# Substitutions in a minibinder for a sigma factor

Target, an Armatimonadota Sigma-70 family RNA polymerase sigma factor (possibly a single domain): MAARQMEDVWRRFKGSGDSRARDAIINNYAYLVKITAGRVVSNLPPNLEREDLYTAGSMGLIKAVDQFDPGRQVKFETYAIALIRGAILESLREEDWVPRSIRERAKTLERAFFELELSLGRPPKED

Starting design, a 70-residue minibinder: SKMIRRFRKDLGRYSDEQIKKIYRLVKKYVDDGDKNEKVMEAIAAEGIKLSKDEFALARLLVKLEIDDEQ

The predicted pose of the binder on its target:
């Protein structure tokens, strides 16, 4: 969908709560769920597939669409990827069907992503 | 299918039969947003009280399934 057309769609959703606009935004950015789930699963043991993360990732995308302020100076894709990744990693930590080894790996990945996001500010060295 | 199994995990408050009905109705019209209200009405007519957020999730999961099959 062209950038100007998407801006109009965002305006309709945020202005009136137009459910068709909401669905159009979700559909346009659904590919971010696949990309983000793929990135997460590539760092996990091979007993999970990308598709196993789709529910959590989809919930993250829907949350991103609902919460995003298009007036900000941040691209939606950047905002959405962070929320999708966070939702996926949170679900891997909390859900009973997830093996303990994967649960522990998810905690490690979550910490690593948090530390990477802080790298621009370079945290002080301990001591 | 794998999608019905995922629906069962994600919409666990619904029976297997309800899950199959939701999946079938959502899949039939997933690419036609003009039909969303009618699809939700059809699901409600089956006695299934699907929330707006549950419906959006179901539609997105079906779309992801179709895209992966392409």

The target site is mostly helical. It combines nonpolar I26, A30, V33, M59, L61 and I62 with polar N27, Y54, T55 and S58, and charged residues such as R20, R22, D23, K34, R50 and E51. All structures and binding outcomes here are computed predictions, not assay measurements.

Each mutant is made from the running best and compared with it. Substitutions always refer to the binder.

## Mutant 1

Problem: In binder helix 4, D67 grazes target K34, while D68 forms a salt bridge with target R50 and hydrogen-bonds to target Y54. What does D67N/D68E do?

Solution: Predicted binding is greatly reduced, and no reliable pose emerges. The longer glutamate may misplace its charge, though removing the charge at 67 could also matter.

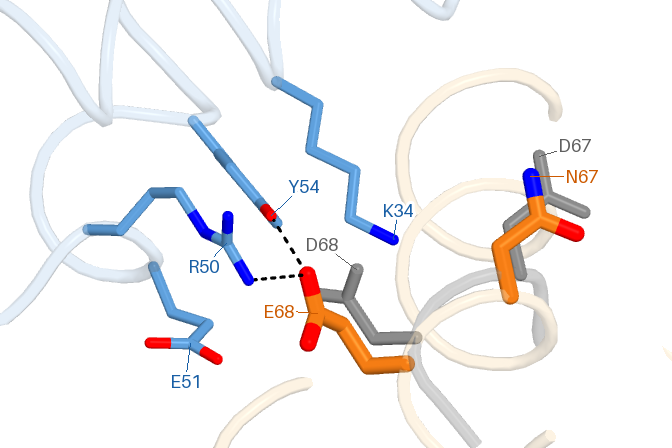
D67N/D68E near target K34, R50, E51 and Y54, with old side chains gray, new ones orange and target residues blue. Each close-up shows one of several predicted models, with close polar atoms joined by dashes; a bond that most other predictions lack is treated as absent in the text.

## Mutant 2

Problem: K9, in binder helix 1, brushes target W97, and D68 holds target R50 and Y54. How does K9R/D68G fare?

Solution: It ranks far lower, with an uncertain pose. Glycine cannot supply the salt bridge and tends to loosen helices, making it the likelier cause.

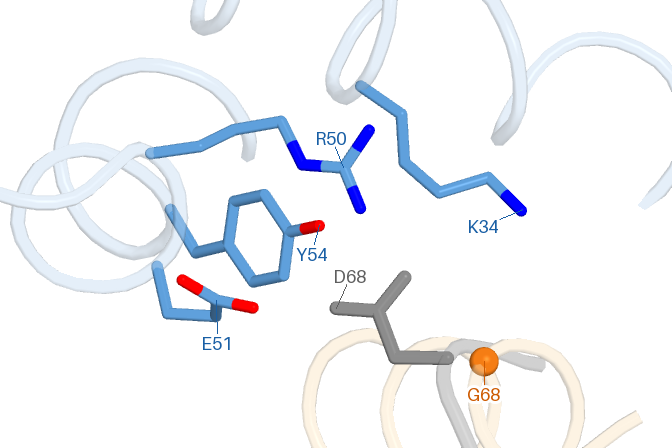
D68G overlaid on the earlier pose, beside target K34, R50, E51 and Y54.

## Mutant 3

Problem: Binder K9 is peripheral, while in helix 4, D53 pairs with target R22 and L57 rests on target M59 and I62. What follows from K9H/D53N/L57K?

Solution: The set is predicted to impair binding severely, leaving no dependable pose. Placing a charge against nonpolar side chains and losing a salt bridge could both contribute.

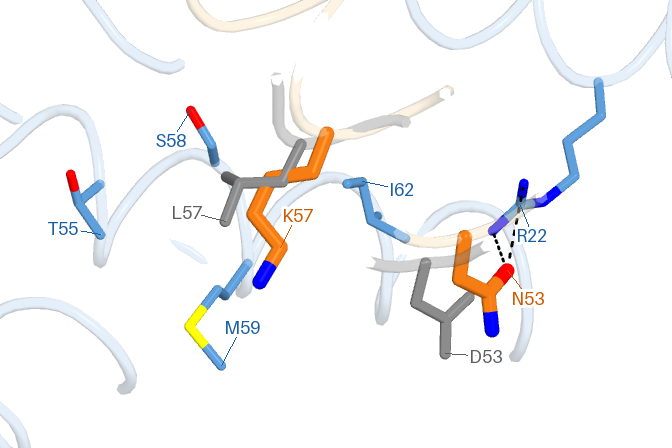
L57K and D53N with target R22, T55, S58, M59 and I62.

## Mutant 4

Problem: N36, in binder helix 3, hydrogen-bonds to target D23. L64, in helix 4, nestles among target A30, V33, K34 and Y54. What about N36G/L64E?

Solution: Predicted binding falls sharply, and the placement is unreliable. Burying a carboxylate in a mostly nonpolar patch is probably costly, although N36G is not tested separately.

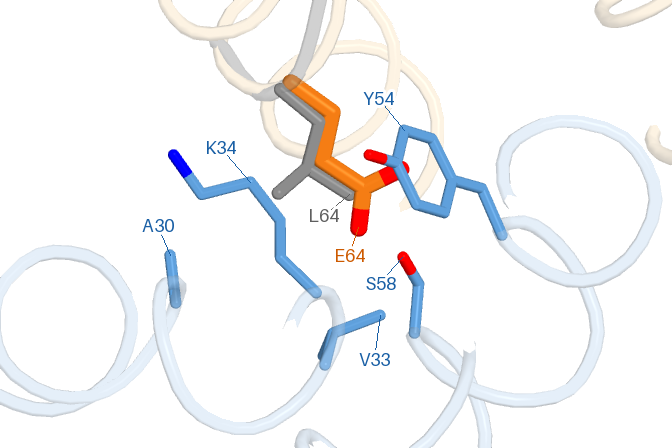
L64E overlaid on the earlier pose, among target A30, V33, K34, Y54 and S58.

## Mutant 5

Problem: R59, in binder helix 4, only skims target D23 and N27. What does R59M change?

Solution: Predicted binding is improved, and this becomes the running best. Methionine lightly touches target D23 and I26. Binder A56 now meets target I62 and binder L60 reaches target L61, while binder L64 leaves target K34. An uncharged side chain may let the helix settle closer to the nonpolar surface.

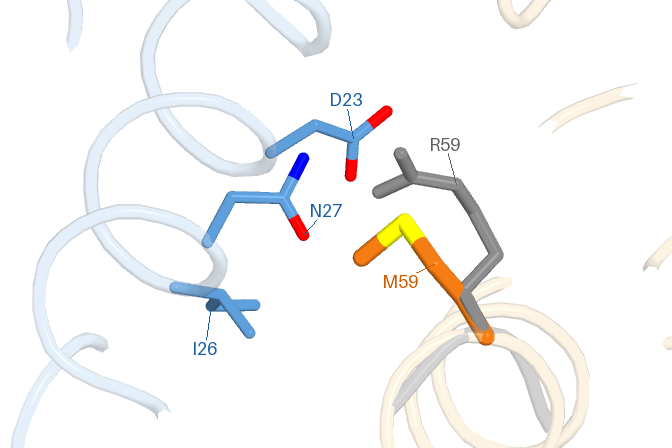
R59M near target D23, I26 and N27, with the old binder overlaid on the new pose.

## Mutant 6

Problem: Binder N36 and F55 touch target D23, binder E37 lies against target R20, and binder L57 now rests on target T55. How does N36T/E37R/F55Y/L57Q rank?

Solution: Much lower, without a trustworthy pose. Arginine could repel target R20, and glutamine makes a nonpolar contact polar, but the causes cannot be separated.

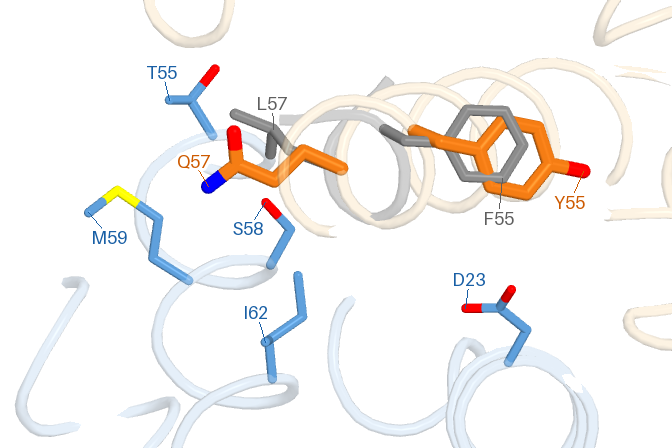
L57Q and F55Y with target D23, T55, S58, M59 and I62.

## Mutant 7

Problem: Binder R5 and R8 make no lasting target contact. Binder K63 leans on target A30, and D68 bridges target K34 and R50. What does R5W/R8L/K63Y/D68M do?

Solution: It is predicted to diminish binding greatly, and no pose is convincing. Methionine cannot form those salt bridges, though the other substitutions may share the blame.

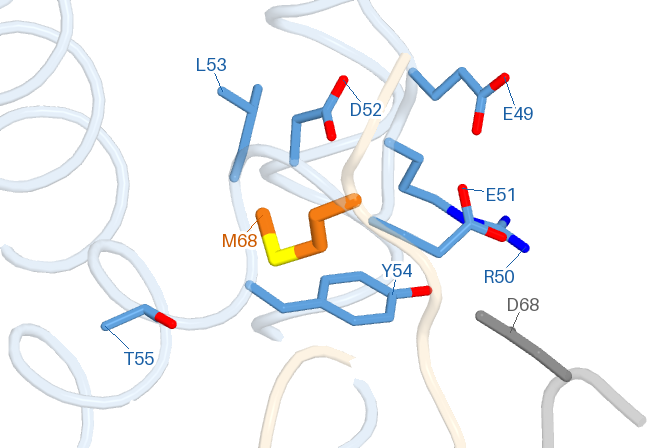
D68M overlaid on the earlier pose, beside target E49 through T55.

## Mutant 8

Problem: D16 and Y29, in binder helix 2, have no persistent target partner. Binder K52 grazes target S19 and R22, and L64 contacts target V33 and Y54. What follows from D16N/Y29T/K52I/L64M?

Solution: This mutant ranks far lower, its pose unresolved. Methionine is still nonpolar, so leucine's shape may matter, or the other substitutions may disturb the fold.

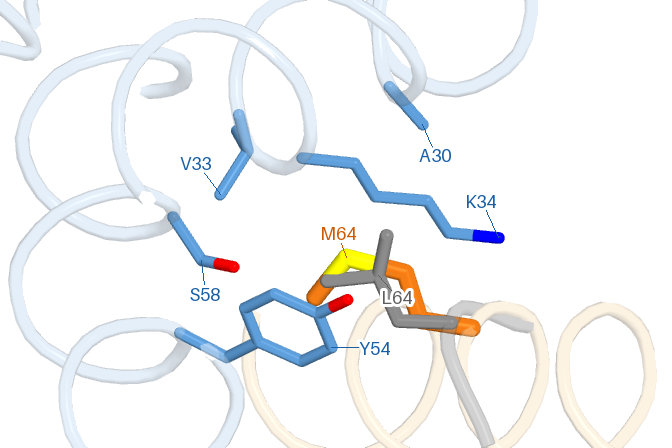
L64M among target A30, V33, K34, Y54 and S58.

## Mutant 9

Problem: K38, in binder helix 3, has no regular target contact, and F55, in helix 4, just reaches target D23. How does K38E/F55W fare?

Solution: The pair is predicted to boost binding and is carried forward. W55 lies against target D23 and hydrogen-bonds to it, and binder K52 gains a backbone hydrogen bond with target R22. Tryptophan's ring NH, which phenylalanine lacks, plausibly helps. E38 finds no partner, though an indirect effect remains possible.

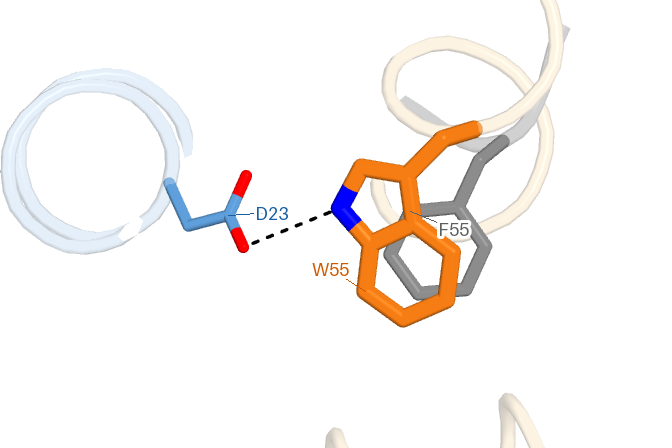
F55W beside target D23.

## Mutant 10

Problem: Binder K63 rests against target A30. What does K63M do alone?

Solution: Predicted binding is drastically reduced, with no credible pose. The contact with alanine does not explain this. Lysine's charge may suit this acidic end of the binder, a benefit the earlier tyrosine would also lack.

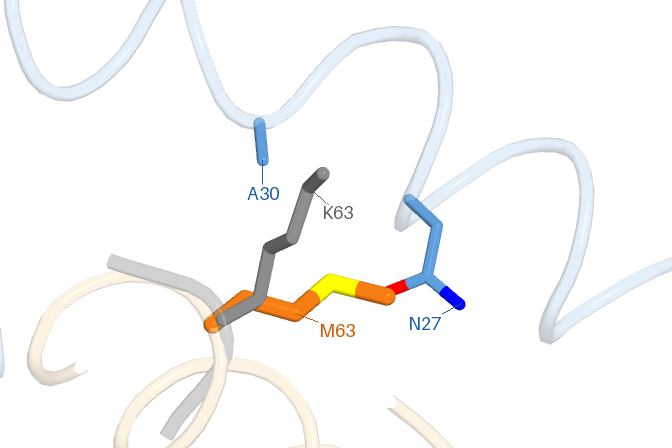
K63M overlaid on the earlier pose, near target N27 and A30.

## Mutant 11

Problem: Binder I22 makes no stable target contact, Y29 now hydrogen-bonds to target D23, and D53 pairs with target R22. What about I22V/Y29N/D53N?

Solution: It ranks much lower. N29 no longer holds target D23, and N53 keeps only a hydrogen bond to target R22. These losses may outweigh relief from the like charge of target D66.

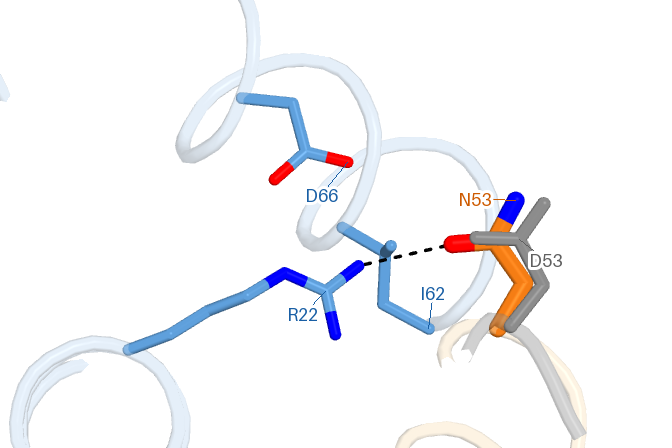
D53N with target R22, I62 and D66.

## Mutant 12

Problem: Binder L60 sits among target I26, A30, S58, L61 and I62. Binder L57 touches target T55, and binder L61 and L64 both meet target Y54. What does L57G/L60Y/L61T/L64F do?

Solution: Predicted binding drops steeply, and the pose is in doubt. The aromatic rings may crowd the interface, while glycine and threonine give up nonpolar surface.

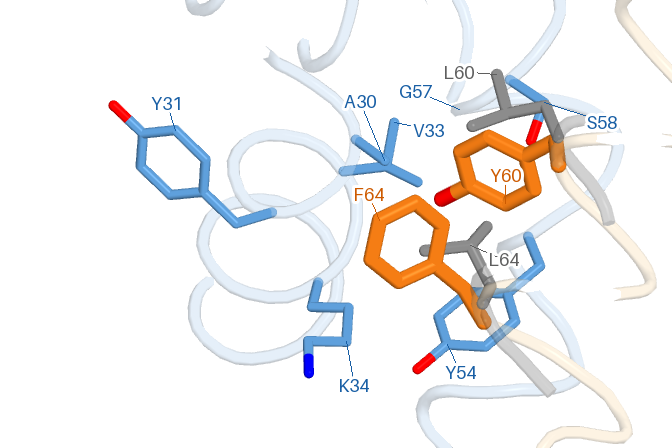
L60Y and L64F overlaid on the earlier pose, near target A30, Y31, V33, K34, Y54, G57 and S58.

## Mutant 13

Problem: In binder helix 1, R6 hydrogen-bonds to the backbone of target E51, and D10 to target T55. Binder K27 and N36 currently lack steady target partners. How does R6L/D10A/K27R/N36L rank?

Solution: Higher, making it the running best. L6 lies against target D52 and Y54, with a backbone hydrogen bond to target T55. A10 brushes target T55 and M59, L36 grazes target R20, and R27 remains free. Binder K2 gains a salt bridge with target D52. Helix 1 may sit more snugly, but no substitution can be credited alone.

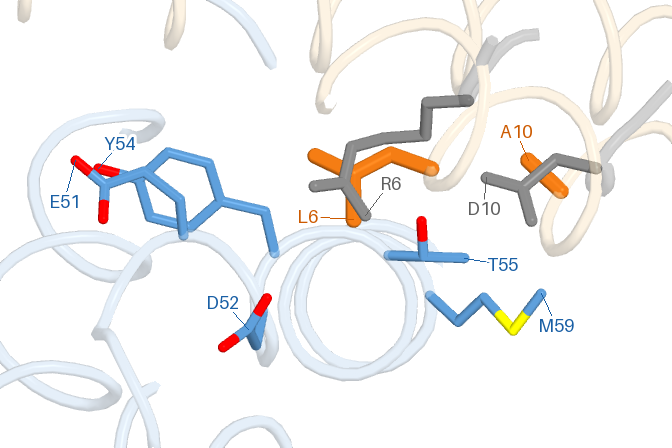
R6L and D10A with target E51, D52, Y54, T55 and M59.

## Mutant 14

Problem: Binder L6 contacts target D52, Y54 and T55. What follows from L6E?

Solution: Predicted binding is essentially unchanged, so leucine stays. Glutamate adds hydrogen bonds to target T55 but approaches the like charge of target D52, and these effects may cancel.

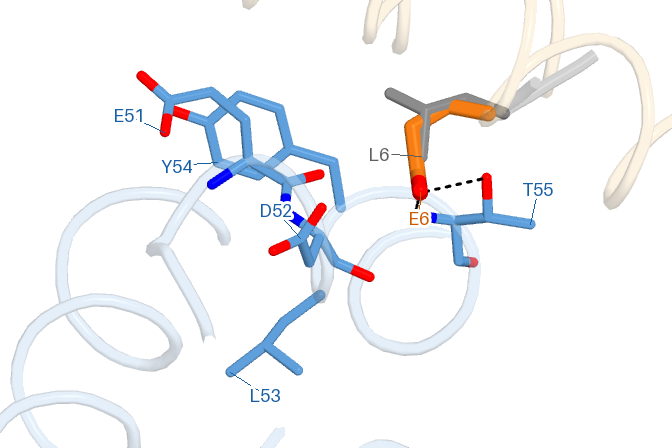
L6E beside target E51 through T55.

## Mutant 15

Problem: Binder M3 and F7, in helix 1, and G33, in helix 3, have no sustained target contact. What does M3A/F7I/G33I do?

Solution: It is predicted to improve binding and becomes the running best. I33 settles on target A24 and N27. Nearby, binder V30 gains a backbone hydrogen bond with target N27, and binder D34 a salt bridge with target R20. Binder L6 loses its packing with target D52 and Y54. The extended interface probably helps, though A3 and I7 could act through the fold.

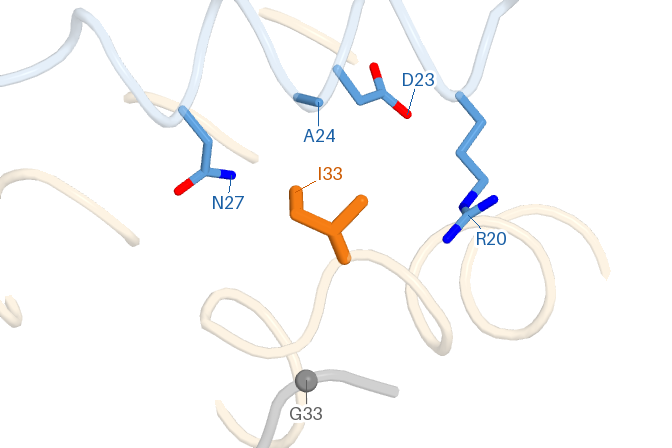
G33I near target R20, D23, A24 and N27, with the old binder overlaid on the new pose.

## Mutant 16

Problem: Binder A3 has no steady contact with the target. How does A3L fare?

Solution: It ranks far lower and is not kept. L3 finds no target partner either, while binder L57 leaves target T55 and binder D67 loses a backbone hydrogen bond with target K34. These shifts do not clearly explain the drop. A larger side chain may alter the binder's own packing.

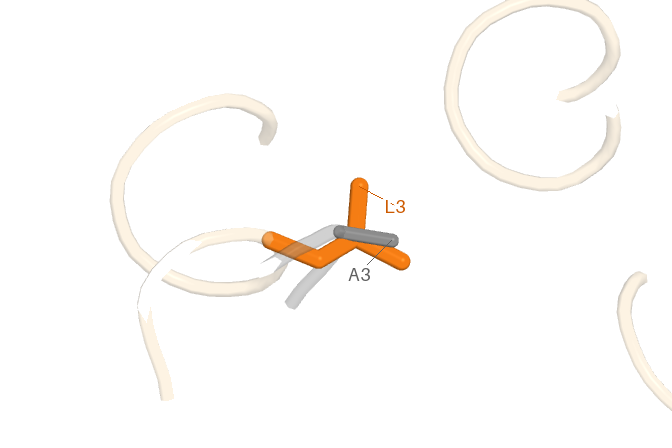
A3L, with no target residue close enough to be drawn.

## The final design

Mutant 15 is the overall best, ranking far above the start with a confidently predicted interface. It carries M3A/R6L/F7I/D10A/K27R/G33I/N36L/K38E/F55W/R59M.

Final sequence: SKAIRLIRKALGRYSDEQIKKIYRLVRKYVDDIDKLEEVMEAIAAEGIKLSKDEWALAMLLVKLEIDDEQ

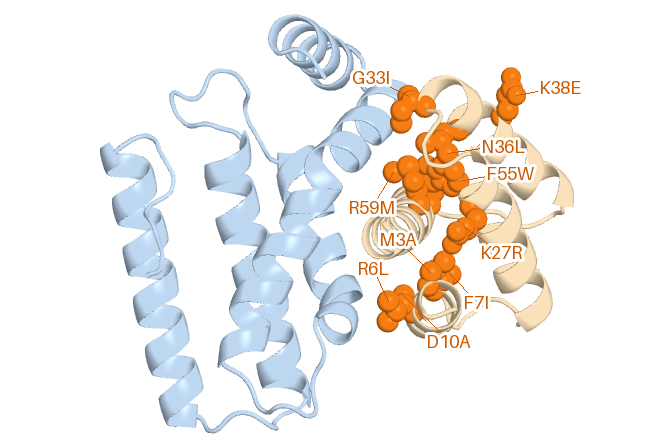
The final complex, with the target pale blue, the binder pale orange and side chains that differ from the start as orange spheres.

## What this target wants

The predictions favor a leucine-rich face on binder helix 4, with L57, L60, L61 and L64 covering the target surface around I26, A30, V33, Y54, M59 and I62. Acidic side chains flank it: binder D53 meets target R22, and binder D68 meets target K34, R50 and Y54. Every mutant altering these positions ranks far lower, although each carries several substitutions.

Near target D23 through N27, the predictions favor uncharged methionine at binder position 59 and, with less direct evidence, a hydrogen-bonding tryptophan at 55 and a nonpolar isoleucine at 33. Binder position 6 accepts leucine or glutamate about equally.

The predictions argue against polar or aromatic replacements on the leucine face and against changing the flanking aspartates. They also disfavor methionine in place of binder K63, and leucine in place of binder A3, even though position 3 makes no steady target contact.